A loop threonine, ringed by binder side chains, is the landmark of this site on an SMI1/KNR4 family protein from Bacteroidota. The rest of the site combines polar and aromatic loop residues with helices that carry acidic and hydrophobic side chains. Every structure and outcome here comes from prediction, and none has been measured.

Target sequence: MNIEEALNEILEELVGDSTPKPSVPFSKGIPTLKKNFYRSLSPMLKSRFEKFGGWEESTHGDWLDITEMESFWESHIADERLSGIVTNVNSSINNWQNDAGSIFNDKRISVFAGSKYTYERIYLVWFDCIEEPELWVYDTNGEARYKDLLSYLESYINDDLTAFNKKWKLGEYH

Starting minibinder, 72 residues: PRITAEEVERALRERGLDSIADEFKAKASRFSQEERELLHAAALRLSEEEVAILVAGPSSRSGRKILREHFR

Computed backbone of the complex, before any changes:
Amino acid sequence: MNIEEALNEILEELVGDSTPKPSVPFSKGIPTLKKNFYRSLSPMLKSRFEKFGGWEESTHGDWLDITEMESFWESHIADERLSGIVTNVNSSINNWQNDAGSIFNDKRISVFAGSKYTYERIYLVWFDCIEEPELWVYDTNGEARYKDLLSYLESYINDDLTAFNKKWKLGEYH
Amino acid sequence: PRITAEEVERALRERGLDSIADEFKAKASRFSQEERELLHAAALRLSEEEVAILVAGPSSRSGRKILREHFR
């Protein structure tokens, strides 16, 4: 399964229940937690951000568009949903020393997804010399780590929860 | 009204779903208030198989399909 097929399968399943917003500009790249610091789009992430923008209630939370990801830099967020997402993600980072956002420098973390109503979140974790960032995914089963977006989507499509049942060491993934 | 983790566990055990209740208890702190409300309703209304899937992961592909089918 390639990235376009995986994105299409997730999209087709959610039609009628959740509809993604149109793509937004990403010429600067993908925002990190460091203000005004962007990472270059990888091939898989280019496919994701070209296809659509923000996607409420997608998989593990709301998938964020580029503008929503930049909101992590702001001290005040007028939109209630986005404010709730940022509050919940920041609470995890500030209160749990093993959260990916706590372990890695701000330049290495982007928030791919979060939730106003649950503790679900997905980080992109940027490593040097690797084209695709890892996805670190959090839900009621704890933490799962995927080597790239496609690996995450394939695991989700197949209902494979085995990645959450493991205590991870730095650099390990599913 | 708020649903406590103890109320969800009790509902599961009153149905004789002790294995599922044990799994829920082990994860209890990671379920949000919204997820506890959904699990409590599911414990009262859905099949054992559906409840097992939801306790295993309400965010999984199968878990979300069950929630969409029965709750919105």
């Amino acid at each position: 399964m390639n990235i376009e097929e995986a994105l299409n399968e997730i999209l087709e399943e959610l039609v009628g229940d959740s509809t993604p917003k149109p793509s937004v500009p990403f010429s600067k790249g993908i925002p990190t937690l460091k203000k005004n610091f962007y990472r270059s789009l990888s091939p898989m992430l280019k496919s994701r951000f070209e296809k659509f923008g923000g996607w409420e209630e997608s998989t593990h939370g709301d998938w964020l568009d580029i503008t929503e990801m930049e909101s992590f830099w702001e001290s005040h967020i007028a939109d209630e949903r986005l404010s709730g997402i940022v509050t919940n993600v920041n609470s995890s980072i500030n209160n749990w020393q093993n959260d990916a956002g706590s372990i890695f420098n701000d330049k290495r973390i982007s928030v791919f997804a979060g939730s106003k109503y649950t503790y679900e979140r997905i980080y992109l974790v940027w490593f040097d010399c690797i084209e695709e960032p890892e996805l670190w995914v959090y839900d009621t089963n704890g933490e799962a780590r995927y080597k790239d977006l496609l690996s995450y989507l394939e695991s989700y499509i197949n209902d494979d929860l085995t990645a959450f049942n493991k205590k991870w060491k730095l650099g390990e993934y599913h | 009204p708020r649903i406590t983790a103890e109320e969800v566990e009790r509902a599961l055990r009153e149905r004789g779903l002790d294995s599922i209740a044990d799994e829920f208890k082990a994860k209890a702190s990671r379920f949000s208030q919204e997820e506890r409300e959904l699990l409590h309703a599911a414990a009262l209304r859905l099949s054992e198989e559906e409840v097992a899937i939801l306790v295993a992961g309400p965010s999984s592909r199968s878990g979300r399909k069950i929630l969409r089918e029965h709750f919105r």

The target's threonine is Thr140. Each mutant is made from the incumbent, the best design so far, and compared with it. All swaps are in the binder.

## Mutant 1: R61G

With R61G, predicted affinity falls sharply. In the starting design, Arg61 on binder helix 5 forms salt bridges with the target's Glu9 and Glu13, lies against Glu13, Tyr156 and Ile157, and hydrogen-bonds to the Ile157 backbone. The glycine version has no reliable placement on the target. Losing the side chain probably empties this patch and may also loosen the helix.

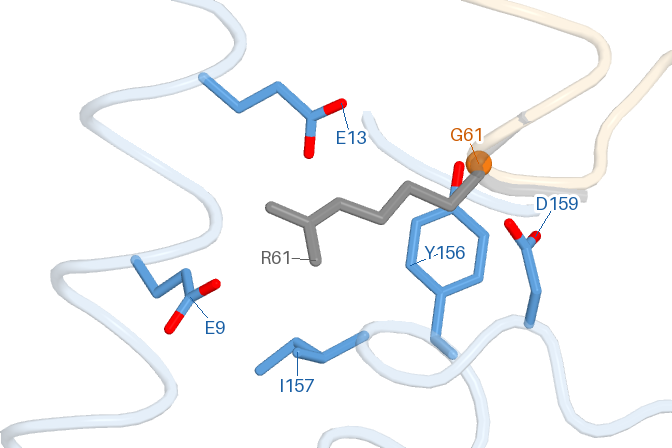
R61G overlaid on the incumbent's pose, with the old side chain gray, the new residue orange, and target Glu9, Glu13, Tyr156 and Ile157 blue. The close-ups each come from a single predicted structure, whose polar contacts are dashed; some don't hold up in repeat predictions, and the text doesn't count them.

## Mutant 2: E35F+K65R

E35F+K65R is far inferior by the score. Glu35, on binder helix 3, rests against target Thr118 near the like-charged Glu120, while binder Lys65 on helix 5 has no lasting contact. The model cannot place this mutant with confidence. A phenyl ring may fit poorly beside Thr118, but the effects of the swaps cannot be separated.

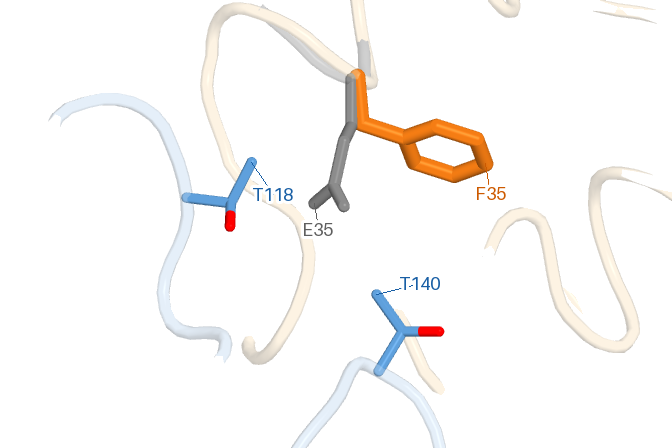
E35F superimposed on the incumbent's pose, beside target Thr118 and Thr140.

## Mutant 3: A56F+R68F

Predicted binding is greatly reduced by A56F+R68F. Ala56 on binder helix 4 hydrogen-bonds through its backbone to target Asn141, and Arg68 on helix 5 pairs with the target's Glu13 and Asp17. No convincing complex remains. Crowding near Asn141, the lost charge pairing or both could be responsible.

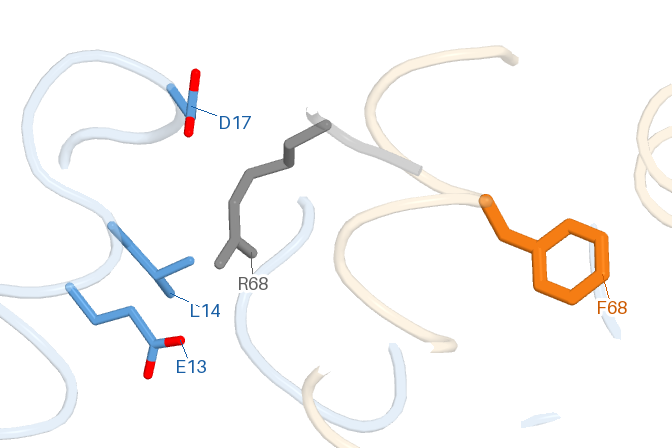
R68F laid over the incumbent's pose, with target Glu13, Leu14 and Asp17.

## Mutant 4: K27L

K27L makes the design much less likely to bind, by the model. Lys27 reaches from binder helix 2 to hydrogen-bond with target Asn141. Leucine's side chain has no donor, and the mutant's position becomes uncertain, which suggests that this polar link helps anchor the binder.

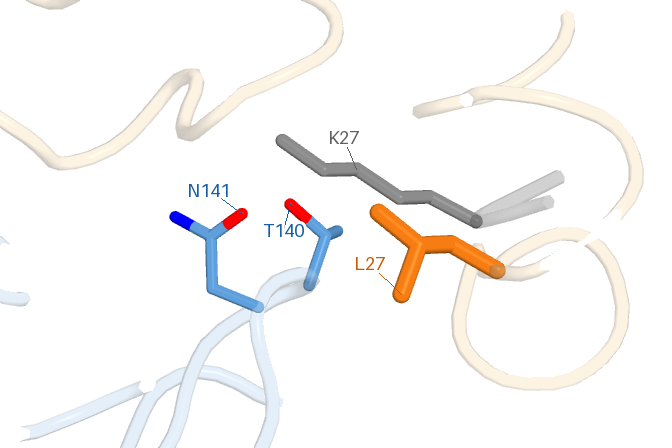
K27L next to target Thr140 and Asn141.

## Mutant 5: R61H

Predicted affinity decreases with R61H. The arginine's salt bridges and packing give way to a complex too uncertain to interpret. Histidine is shorter, stiffer and mostly neutral, so it may be unable to lie along target Tyr156 and Ile157 as arginine's aliphatic stem can.

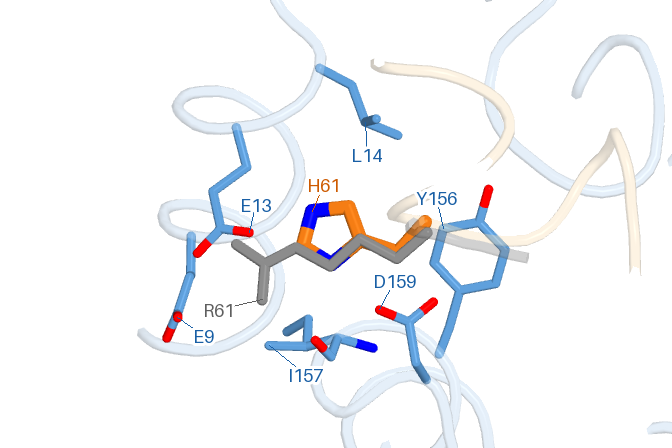
R61H among target Glu9, Glu13, Leu14, Tyr156 and Ile157.

## Mutant 6: K27M

K27M brings a steep fall in predicted affinity. Methionine approaches lysine in length and flexibility, but it cannot donate the hydrogen bond to target Asn141, and no dependable binding mode emerges. The charged amine therefore seems to matter more than reach alone.

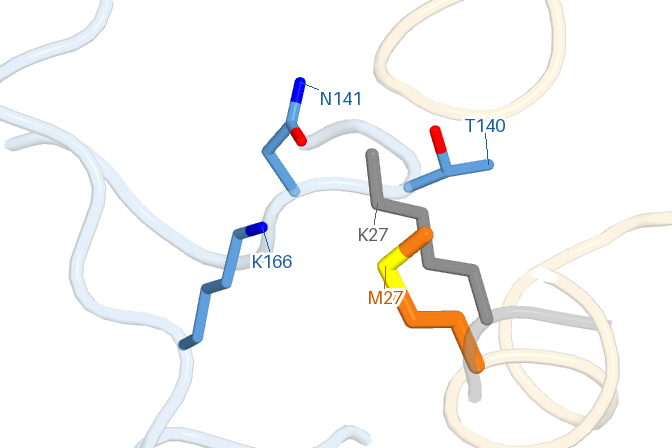
K27M with target Thr140, Asn141 and Lys166.

## Mutant 7: K27A+K65N

By the score, K27A+K65N is greatly inferior, and the starting design remains the incumbent. Alanine removes the bond to target Asn141, asparagine replaces a lysine with no regular partner, and the model finds no trustworthy arrangement. The single swaps at binder position 27 suggest that losing Lys27 is enough, though K65N may contribute.

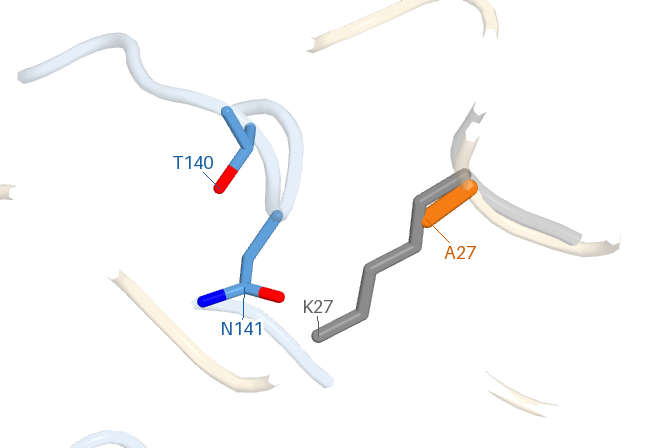
K27A overlaid on the incumbent's pose, near target Thr140 and Asn141.

## Mutant 8: R61L

With R61L, predicted affinity rises, and this mutant becomes the incumbent. Leu61 gives up arginine's salt bridges and its bond to the target's Ile157 backbone. It keeps the packing against Glu13, Tyr156 and Ile157, adds Leu14, and retains its own backbone bond to Asp159.

Nearby, binder Lys65 now pairs with target Glu13, and binder Arg68 bonds to the target's Val15 backbone. Binder Pro58 and Arg64 lose their contacts with target Thr140 and Glu57, respectively. Taken with glycine and histidine, this suggests that the patch rewards aliphatic packing, which both leucine and arginine can supply.

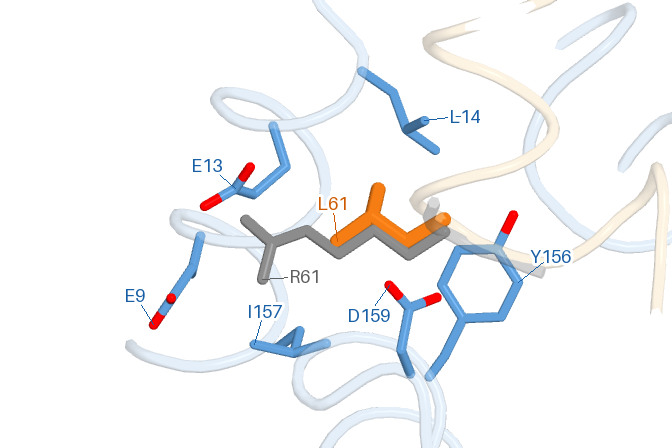
R61L among target Glu9, Glu13, Leu14, Tyr156 and Ile157.

## Mutant 9: E34I+L61R

E34I+L61R improves predicted binding and is carried forward. On binder helix 3, Ile34 lies against target Tyr117 as the glutamate did, and a hydrophobic side chain plausibly suits that ring better. Arg61 recovers its original contacts, as do binder Pro58 and Arg64, while the new links from Lys65 and Arg68 disappear. Binder Arg30 gains contact with target Asn141, and binder Ser59 loses a backbone bond to target Tyr156.

The new incumbent differs from the start only by E34I, so that swap accounts for its advantage over the start. Whether arginine beats leucine alongside Ile34 is untested.

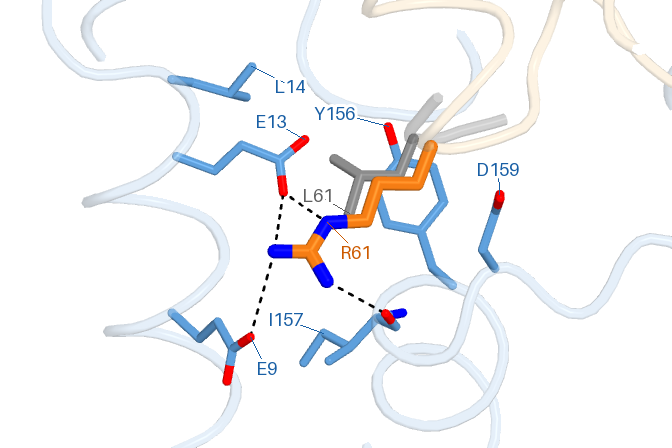
L61R among target Glu9, Glu13, Leu14, Tyr156 and Ile157.

## Mutant 10: S29G

The S29G mutant is inferior by the score. Position 29 on binder helix 2 only grazes target Tyr119 with either residue, so the contacts do not explain the result. Glycine's low helix propensity is one possible cause.

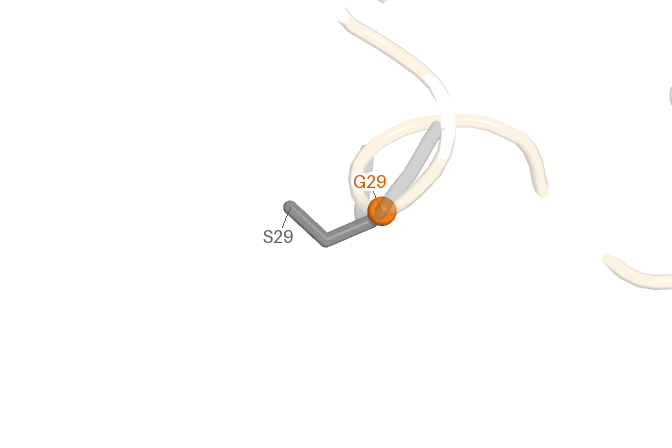
S29G, with no target residue near enough to be drawn.

## Mutant 11: R64M

After R64M, predicted affinity decreases steeply. In the incumbent, Arg64 on binder helix 5 hydrogen-bonds to the target backbone at Glu57, Ser58 and Thr59, and leans on Thr59. With methionine, the binder has no well-defined seat. This loop appears to need a hydrogen-bond donor, which a long nonpolar side chain cannot provide.

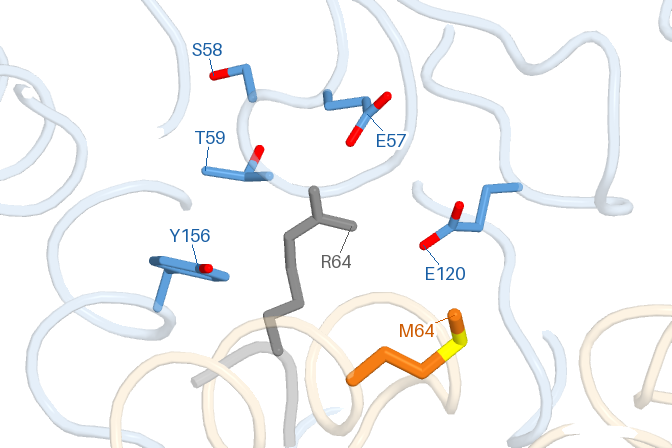
R64M superimposed on the incumbent's pose, with target Glu57, Ser58, Thr59 and Glu120.

## Mutant 12: E35V

E35V leaves predicted binding much reduced. Valine removes the like charge near target Glu120, but it hardly reaches Thr118, where the glutamate rested. Binder Arg30 and Pro58 also stop packing against target Asn141 and Thr140, respectively, although binder Ser60 picks up target Leu161. The lost packing seems to outweigh any relief from repulsion.

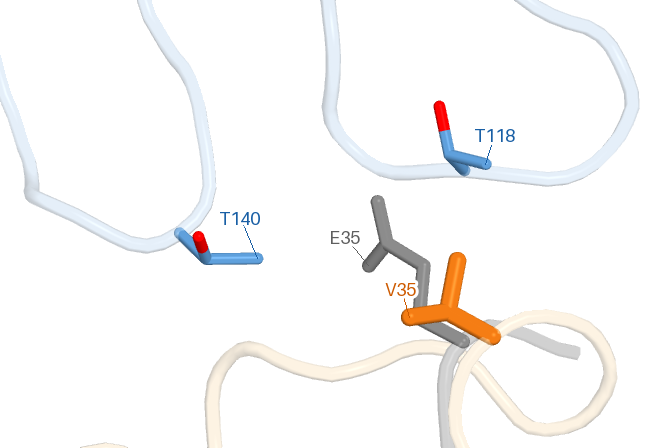
E35V beside target Thr118 and Thr140.

## Mutant 13: K27N

The model rates K27N far less likely to bind. Lysine's bond to target Asn141 is not replaced by any interface that can be trusted. Asparagine can donate hydrogen bonds, but it is short and neutral. Together with leucine and methionine, it suggests that binder position 27 needs both length and a polar, perhaps charged, tip.

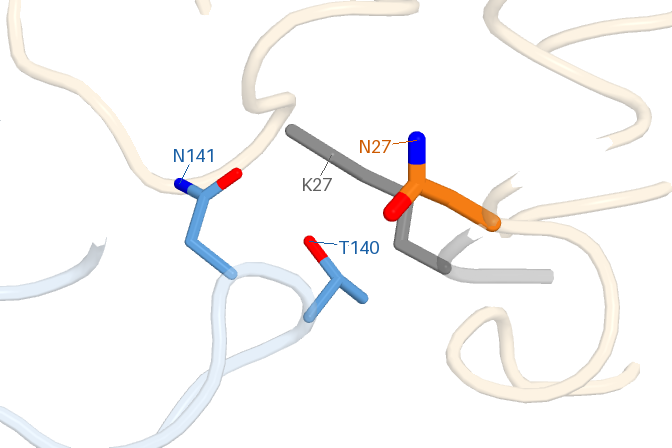
K27N next to target Thr140 and Asn141.

## Mutant 14: R64K

Predicted affinity increases with R64K, which joins E34I in the incumbent. Lys64 gives up the bonds to the target backbone at Glu57 and Ser58, keeps the one at Thr59, and forms a salt bridge with Glu120. Binder Ser59 also gains contact with target Asp139. Unlike methionine, lysine preserves a positively charged donor, and the new charge pair probably more than repays the lost bonds.

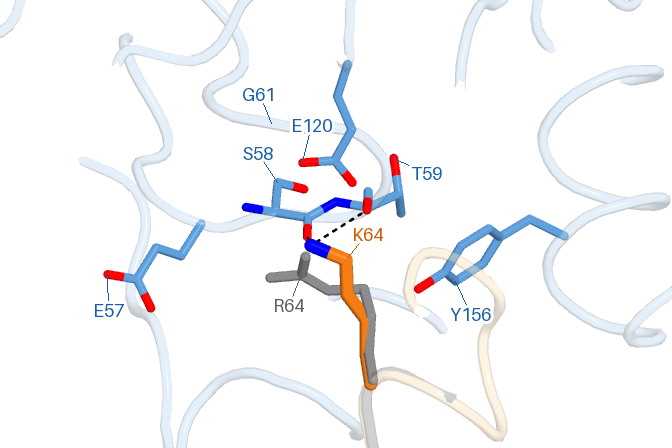
R64K with target Glu57, Ser58, Thr59 and Glu120.

## Mutant 15: S62D

S62D causes a large fall in predicted affinity. Ser62 on binder helix 5 holds target Asp159 through both its backbone and its hydroxyl. Aspartate would set one carboxylate against another, a likely reason why the model no longer settles on a complex.

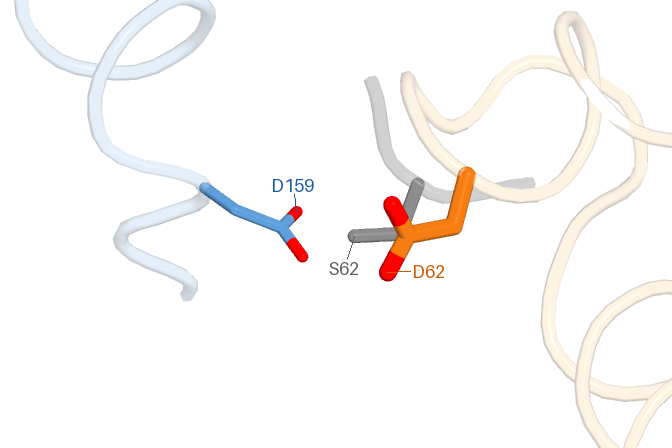
S62D beside target Asp159.

## Mutant 16: R30Q

With R30Q, predicted binding is reduced, and the incumbent stays. Arg30 on binder helix 2 bonds to the target's Thr140 backbone and stretches across Thr140, Asn141 and Gly142. Glutamine keeps that bond and adds one to the Gly142 backbone, but it packs against Thr140 alone. Broad coverage of this loop may be worth more than the extra hydrogen bond.

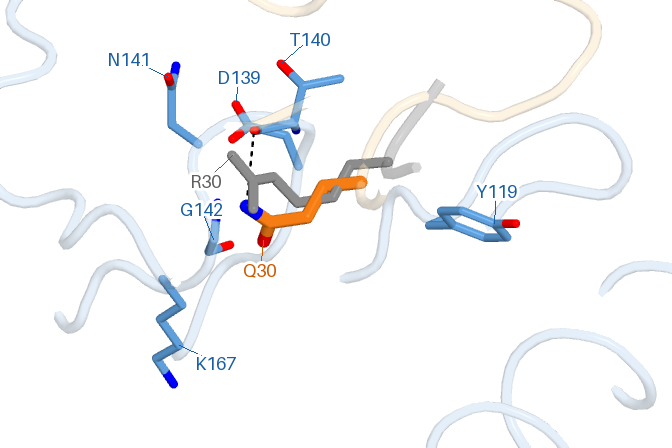
R30Q by target Asp139, Thr140, Asn141 and Gly142.

## The final design

The best design overall is mutant 14, which differs from the start by E34I+R64K. It is far superior to the start by the score, and its interface is predicted with confidence.

Final sequence: PRITAEEVERALRERGLDSIADEFKAKASRFSQIERELLHAAALRLSEEEVAILVAGPSSRSGKKILREHFR

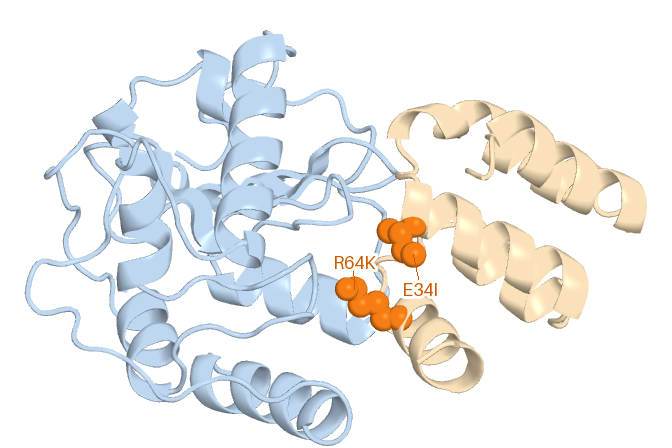
The whole final complex, with the target pale blue, the binder pale orange, and binder Ile34 and Lys64 as orange spheres.

## What this target wants

Around the target's Thr140 and Asn141, the predictions favor long, positively charged donors, namely binder Lys27 and Arg30. They prefer isoleucine to glutamate at binder position 34, against target Tyr117. Binder Glu35 is worth keeping against target Thr118, despite the like charge nearby.

Along helix 5, they favor Lys64 for the target's Thr59 and Glu120, and the small hydroxyl of Ser62 for Asp159. Binder position 61 does best with aliphatic bulk against target Tyr156 and Ile157, from either leucine or arginine. Binder Arg68 complements target Glu13 and Asp17, though it is never tested alone.

The predictions argue against glycine at binder positions 29 and 61, histidine at 61, nonpolar tips at 27 and 64, shorter side chains at 27, 30 and 35, and a negative charge at 62.